The target is a RidA family protein from Micrococcaceae. Its binding site consists of helices and adjoining loops, where acidic side chains surround a patch of nonpolar residues.

Target sequence: MRKEITAPQVPLGRHYSHAVRSGNMVYTTGQVPVDANGKTVGDDIVTQAGQVFENLASILDAAGAGFDDVVKTTMYVTNIEDVALLSDLRSEVFGDTKPASVGIQVPRLWDPQHLIEIEVIAQVND

The starting design is a 76-residue minibinder that meets this site with its first helix.

Starting sequence: MSAESLLRKLRLIRRRRRRRNIEIMLKYLLLALLKEAGIADLVERVDAKAEDENVAVGVIHFKDGSTITVRGTFPN

Backbone model:
Amino acid sequence: MRKEITAPQVPLGRHYSHAVRSGNMVYTTGQVPVDANGKTVGDDIVTQAGQVFENLASILDAAGAGFDDVVKTTMYVTNIEDVALLSDLRSEVFGDTKPASVGIQVPRLWDPQHLIEIEVIAQVND
Amino acid sequence: MSAESLLRKLRLIRRRRRRRNIEIMLKYLLLALLKEAGIADLVERVDAKAEDENVAVGVIHFKDGSTITVRGTFPN
Repeated sequence: MRKEITAPQVPLGRHYSHAVRSGNMVYTTGQVPVDANGKTVGDDIVTQAGQVFENLASILDAAGAGFDDVVKTTMYVTNIEDVALLSDLRSEVFGDTKPASVGIQVPRLWDPQHLIEIEVIAQVND
Repeated sequence: MSAESLLRKLRLIRRRRRRRNIEIMLKYLLLALLKEAGIADLVERVDAKAEDENVAVGVIHFKDGSTITVRGTFPN
């Protein structure tokens, strides 16, 4: 009933999974704007967010889910004024789906180059 | 509804999720590559469409009206 999910091409540390699927619920770790080699992609929040959503797509796919299944998003940013820049990107990724969403400003993320980190919760009825 | 009919509907839903996932993966992979190559400012948009559960096709639309088509393979 409980399965630890690892997605190809997304970097992973030792002490966590990319996601855990428990029954029909999927809980992802926070995704940061790094490519498969662990390199930060972009120096602006829009480019960085694109990479974060690419990583989330890989993780959701590995869990048997997609962005239409997402019920909750939590977005951590280093400058809350930047969230408005993500409107088009978020509309494209989520389409007609309107997850419960929160954005919050933090002093910094683990890597000071990172402007954004996103985690999601999905509910898959299959 | 029969169990067989339910299973077919669930398979179609899973295929649609998979197709959308690889479209997103390809689109943002291409955008990242364009940024790294220093030519993102020349690009108007990138579209991606799944051909099946393992292949997506991306089209890079440049501001001058030209395009590049790229195929991505995403094995299960």

Nothing here is measured in a lab: every structure is modelled, and every effect is judged from a computed interface. The mutants form a ranked series, each built on and compared with the current lead, the best design so far.

Q: Binder Tyr28 rests against target Gly50, Leu89 and Val93. What does p.Tyr28Lys do?

A: Predicted binding is reduced, and the starting design remains the current lead. The mutant cannot be placed reliably, but a flexible, charged chain probably suits this nonpolar patch less than a ring does.

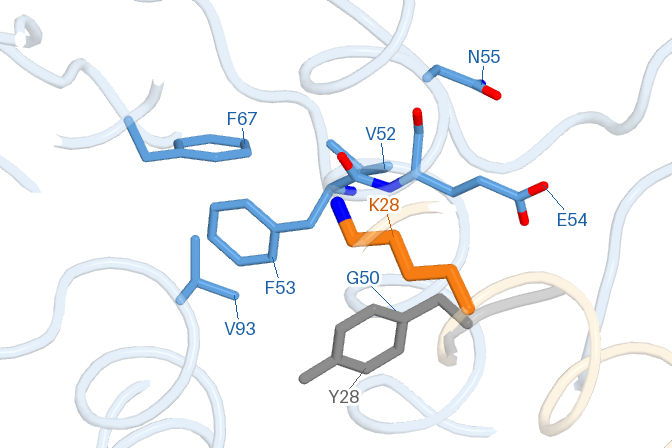
The p.Tyr28Lys mutation is overlaid on the earlier pose near target Gly50 and Val93, with the old side chain gray, the new one orange and target residues blue. The close-ups each come from a single predicted structure, whose polar contacts are dashed; some don't hold up in repeat predictions, and the text doesn't count them.

Q: Binder Arg17 touches target Ala65 and forms salt bridges with Asp69 and Asp126, while binder Glu36 pairs with target Lys39. How does p.Arg17Lys/p.Glu36Asn fare?

A: Predicted binding is greatly improved, making this the current lead. Lys17 keeps the bridge to target Asp69, and Asn36 only grazes target Asp35. Losing salt bridges does not explain a gain, and neither mutation can be credited alone.

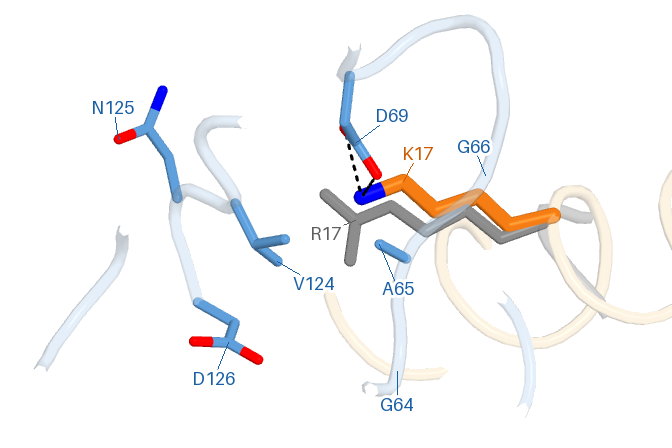
The p.Arg17Lys mutation is shown near target Ala65, Asp69 and Asp126.

Q: Binder Asn21 hydrogen-bonds to target Asp61 and the backbone of Ala65. What follows from p.Asn21Leu?

A: Predicted binding is sharply reduced, with no dependable model of the complex. Leucine is similar in size but cannot make these hydrogen bonds, which suggests that they matter.

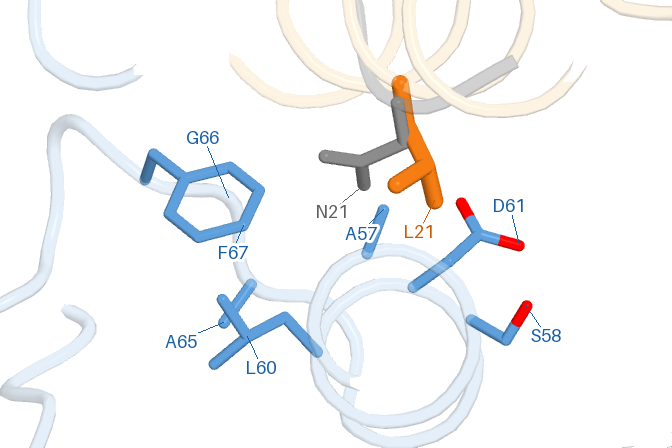
An overlay shows p.Asn21Leu beside target Asp61 and Ala65.

Q: Binder Lys17 pairs with target Asp69, binder Met25 lies on target Glu54, Ala57 and Ser58, and binder Lys35 touches target Gly42 and Thr47 while bridging to Asp44. What about p.Lys17Arg/p.Met25Arg/p.Lys35Arg?

A: Predicted binding is greatly reduced, and the binder's placement is uncertain. Arginine's bulky tip may fit poorly despite the nearby acids, though any of the three mutations could be responsible.

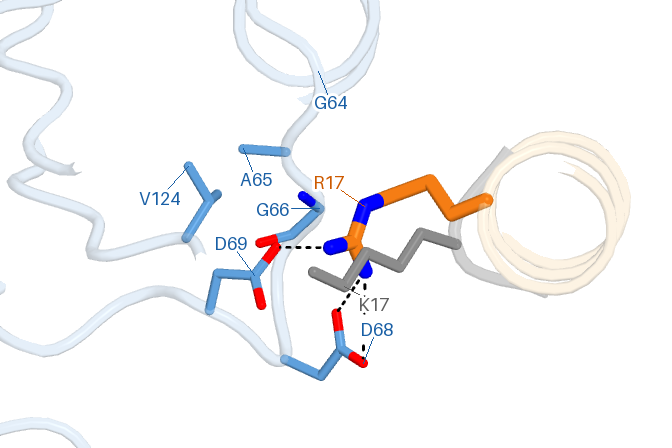
The p.Lys17Arg mutation appears near target Asp68 and Asp69.

Q: Binder Arg20 hydrogen-bonds to the backbone of target Glu92. What is the effect of p.Arg20Asp?

A: Predicted binding is strongly reduced. No reliable complex emerges, but a short, negative side chain would plausibly lose that bond and repel the target's glutamate.

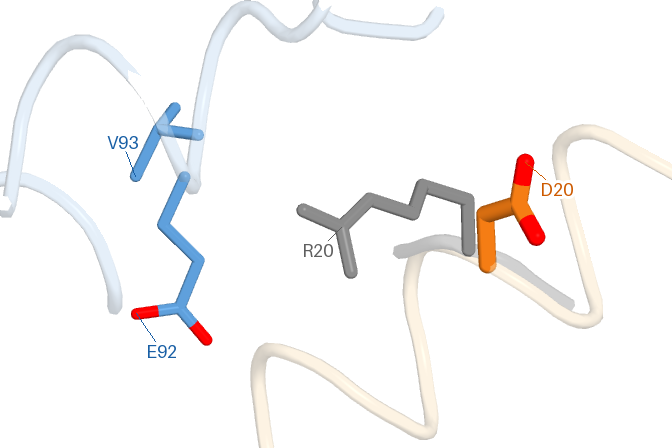
An overlay places p.Arg20Asp by target Glu92 and Val93.

Q: Binder Lys17 and Arg20 engage target Asp69 and Glu92, and binder Ile24 sits against target Ala57 and Phe67. How does p.Lys17Arg/p.Arg20His/p.Ile24Trp compare?

A: It leaves predicted binding much reduced and the contacts unresolved. Tryptophan may crowd isoleucine's place, or histidine may lack arginine's reach.

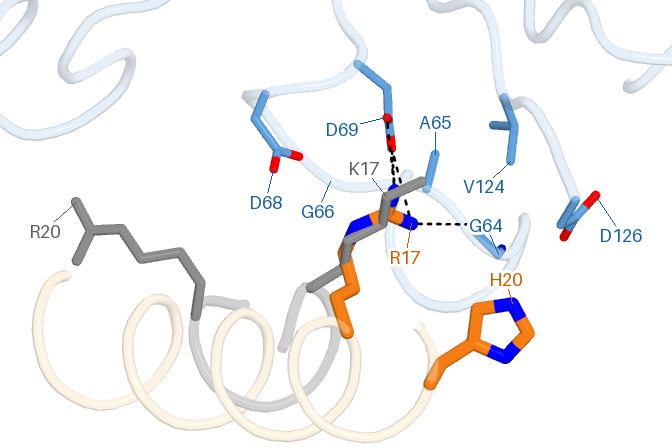
The p.Lys17Arg/p.Arg20His mutations are shown with target Asp68, Asp69 and Asp126.

Q: Binder Arg20 reaches the backbone of target Glu92, and binder Lys35 pairs with target Asp44. What happens with p.Arg20Tyr/p.Lys35Arg?

A: Predicted binding is heavily reduced, without a trustworthy pose. Position 35 keeps its charge, so the loss of Arg20 is a reasonable but unproven suspect.

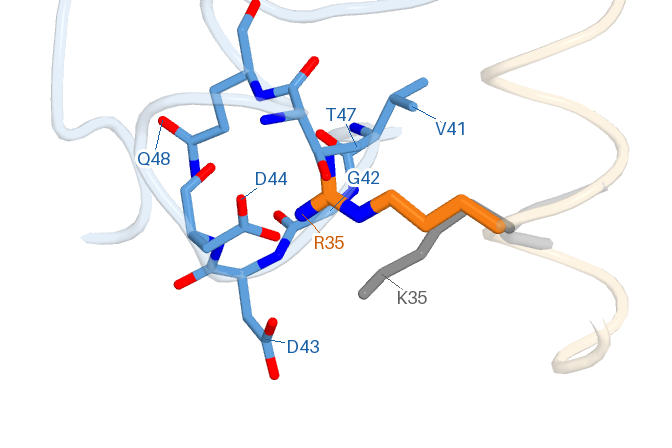
An overlay shows p.Lys35Arg near target Asp44 and Thr47.

Q: Binder Arg18 and Lys27 form salt bridges with target Asp61 and Glu92, respectively. In the current lead, Tyr28 touches target Gly50 and Glu54 and hydrogen-bonds to Glu92. What does p.Arg18Lys/p.Lys27Leu/p.Tyr28His do?

A: Predicted binding is greatly reduced, and the new contacts cannot be read. Removing the charge at position 27 and putting a smaller, more polar ring at 28 may both contribute.

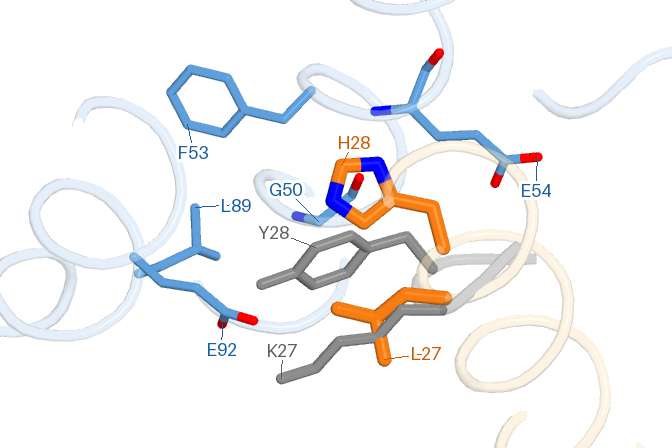
An overlay shows p.Lys27Leu/p.Tyr28His with target Gly50, Leu89 and Glu92.

Q: Binder Leu10 just brushes target Asn125, while binder Lys17 and Arg18 pair with target Asp69 and Asp61. How does p.Leu10His/p.Lys17Trp/p.Arg18His fare?

A: The result is sharply reduced predicted binding, with no settled placement. A large neutral ring at position 17 cannot form a salt bridge, which is one possible cause.

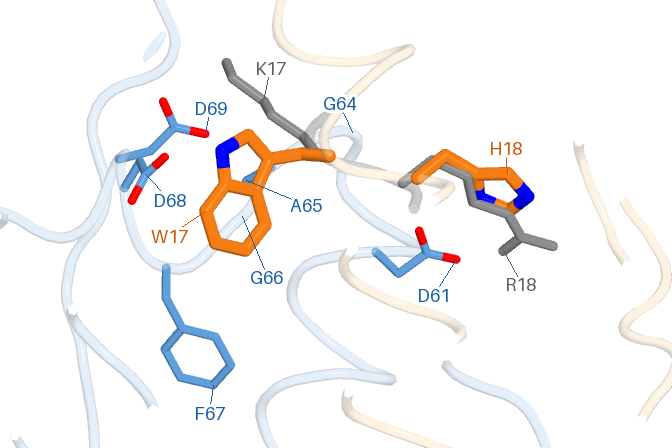
An overlay places p.Lys17Trp/p.Arg18His near target Asp61 and Asp69.

Q: Binder Arg18 bridges to target Asp61, and binder Tyr28 hydrogen-bonds to target Glu92. What comes of p.Arg18Glu/p.Tyr28Phe?

A: Predicted binding is strongly reduced, and the modelled complex is unreliable. Glutamate probably repels target Asp61, although this mutant cannot separate that from the loss of tyrosine's hydroxyl.

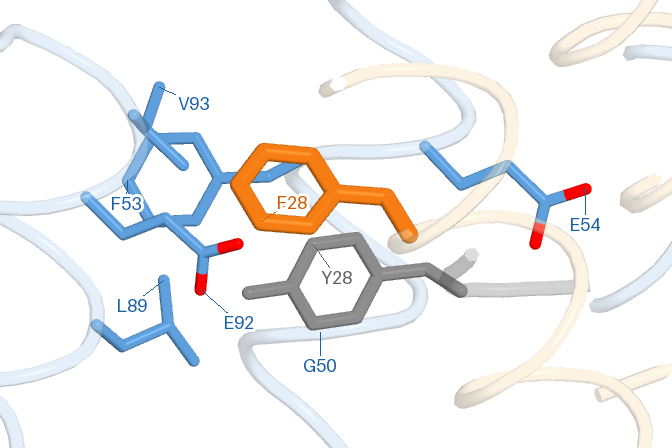
An overlay shows p.Tyr28Phe among target Phe53, Leu89 and Val93.

Q: Binder Tyr28 also lays its ring against target Gly50 and Glu54. What about p.Tyr28Ser?

A: Predicted binding is greatly reduced, with no clear docking position. Serine retains a hydroxyl but is likely too short to replace the ring's packing or reach target Glu92.

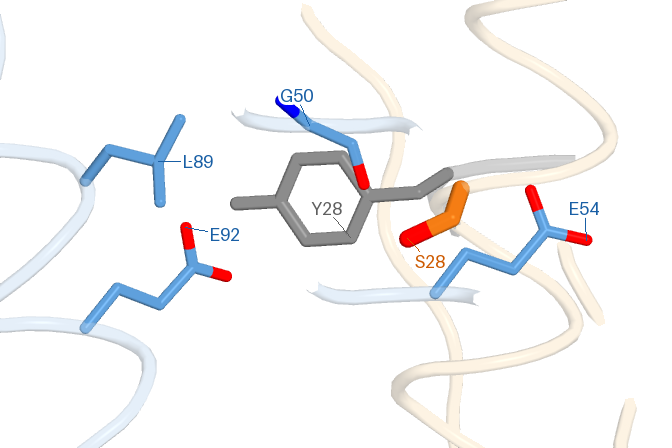
An overlay shows p.Tyr28Ser with target Gly50, Glu54 and Glu92.

Q: Binder Met25 covers target Glu54, Ala57 and Ser58, the backbone of binder Leu29 hydrogen-bonds to target Glu54, and binder Lys35 pairs with target Asp44. What does p.Met25Asn/p.Leu29Lys/p.Lys35His change?

A: Predicted binding is much reduced, and the pose is in doubt. Shorter side chains at positions 25 and 35 may give up packing and a salt bridge.

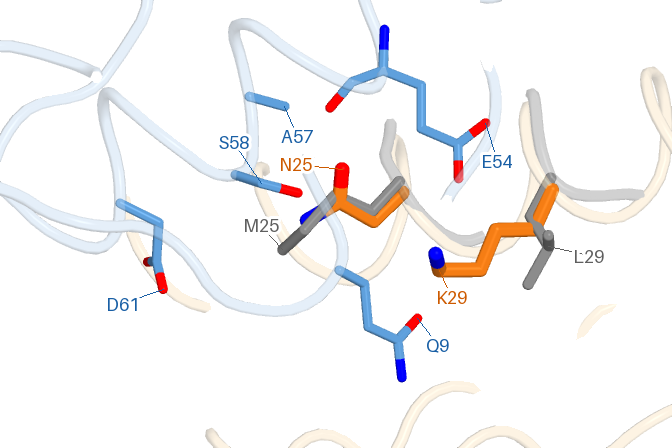
An overlay places p.Met25Asn/p.Leu29Lys by target Glu54, Ala57 and Ser58.

Q: Binder Leu10 makes only glancing contact with target Asn125. What is the effect of p.Leu10Arg?

A: Predicted binding is improved, and this mutant becomes the current lead. Arg10 lies against target Asp126 and hydrogen-bonds to its backbone. This added reach seems to outweigh the loss of binder Arg14's salt bridge to the same residue.

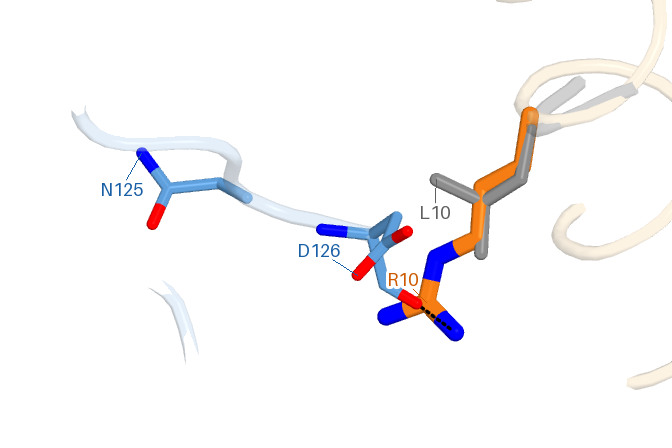
The p.Leu10Arg mutation appears beside target Asn125 and Asp126.

Q: Binder Met25 now contacts target Glu54, Ala57, Ser58 and Asp61. How does p.Met25Arg fare alone?

A: Predicted binding is greatly reduced. Arg25 keeps most of that packing and hydrogen-bonds to target Ser58, and binder Lys17 and Arg20 gain contacts. However, binder Asn21 and Leu29 lose hydrogen bonds to target Asp61 and Glu54, and binder Ile24 leaves target Ala57. Arginine apparently unsettles its neighbours along the helix.

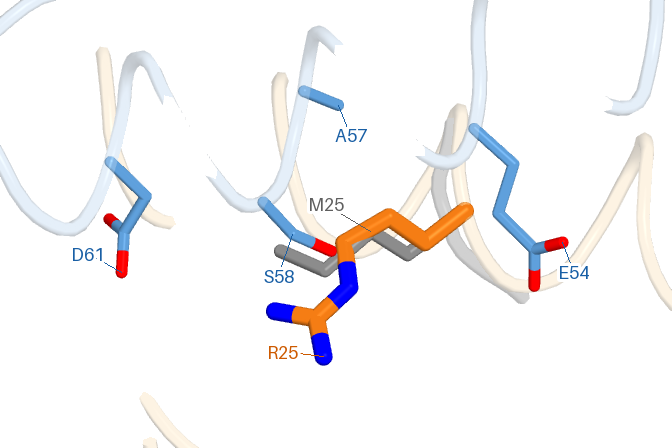
The p.Met25Arg mutation is shown with target Glu54, Ala57, Ser58 and Asp61.

Q: Binder Ala32 lightly contacts target Val41 and Gln51. What happens with p.Ala32Ile?

A: Predicted binding is sharply reduced. Ile32 packs against both residues, but binder Leu29 loses its backbone bond to target Glu54, and binder Lys35 no longer rests on target Thr47. The branched side chain may wedge the helix away.

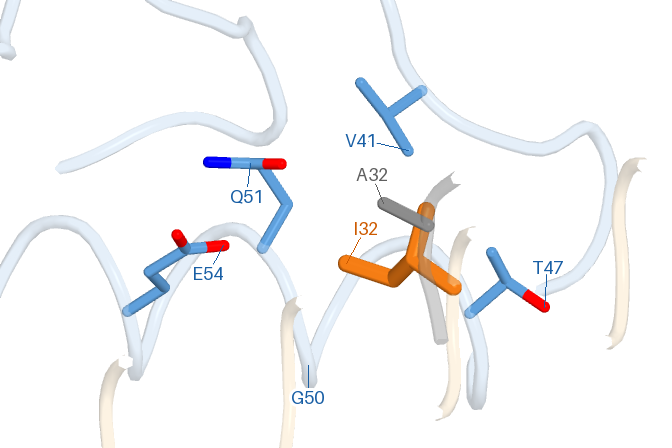
The p.Ala32Ile mutation appears near target Val41, Thr47 and Gln51.

Q: Binder Arg18 pairs with target Asp61, binder Tyr28 touches target Gly50 and Leu89 and hydrogen-bonds to Glu92, and binder Leu29 bonds through its backbone to target Glu54. What does p.Arg18His/p.Tyr28Phe/p.Leu29Arg do?

A: Predicted binding is improved, and all three mutations pass into the current lead. His18 hydrogen-bonds to target Asp61, Phe28 nestles among target Gly50, Phe53, Leu89 and Val93, and Arg29 forms a salt bridge with target Glu54. Binder Arg16 gains a bridge to target Asp68 and binder Lys17 touches target Ala65, while binder Met25 leaves target Asp61. No mutation earns the credit alone, but the result suggests that glutamate was the main problem in p.Arg18Glu/p.Tyr28Phe.

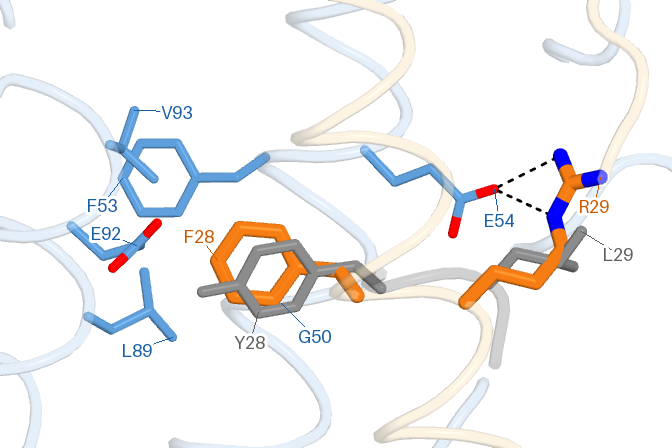
The p.Tyr28Phe/p.Leu29Arg mutations are shown with target Phe53, Glu54, Leu89 and Val93.

This last mutant is the best overall, with a confidently modelled interface and predicted binding greatly improved over the start. It carries p.Leu10Arg/p.Arg17Lys/p.Arg18His/p.Tyr28Phe/p.Leu29Arg/p.Glu36Asn.

Final sequence: MSAESLLRKRRLIRRRKHRRNIEIMLKFRLLALLKNAGIADLVERVDAKAEDENVAVGVIHFKDGSTITVRGTFPN

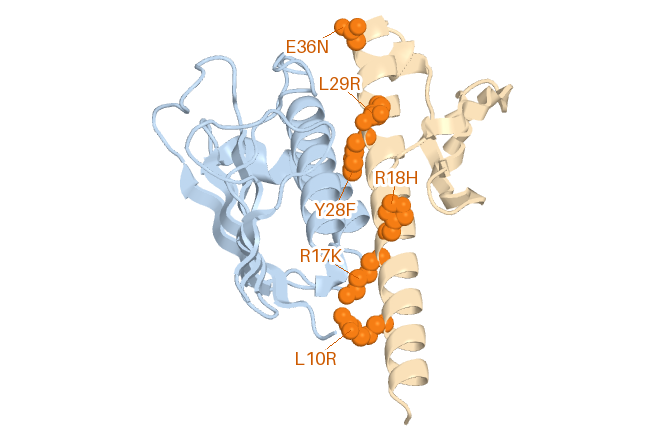
The whole final complex shows the target in pale blue and the binder in pale orange, with side chains that differ from the start as orange spheres.

The predictions favor a helix with a nonpolar center and positive flanks. At the center, binder Ile24 and Met25 cover the surface around target Ala57, and an aromatic ring at position 28, phenylalanine in the best design, meets target Phe53, Leu89 and Val93. Target Asp61 is served by hydrogen-bond donors at binder positions 18 and 21. Around these, binder Arg10, Arg16, Lys17 and Arg29 face target Asp126, Asp68, Asp69 and Glu54, respectively, while binder Arg20 and Lys27 share target Glu92.

In the predictions, single mutations argue against aspartate at binder position 20, leucine at 21, arginine at 25, lysine or serine at 28, and isoleucine at 32, and less direct evidence argues against an acid at 18. The favored binder keeps its hydrogen bonds, stays small at position 32, and places positive charge beside the target's acids while leaving the central packing residues nonpolar.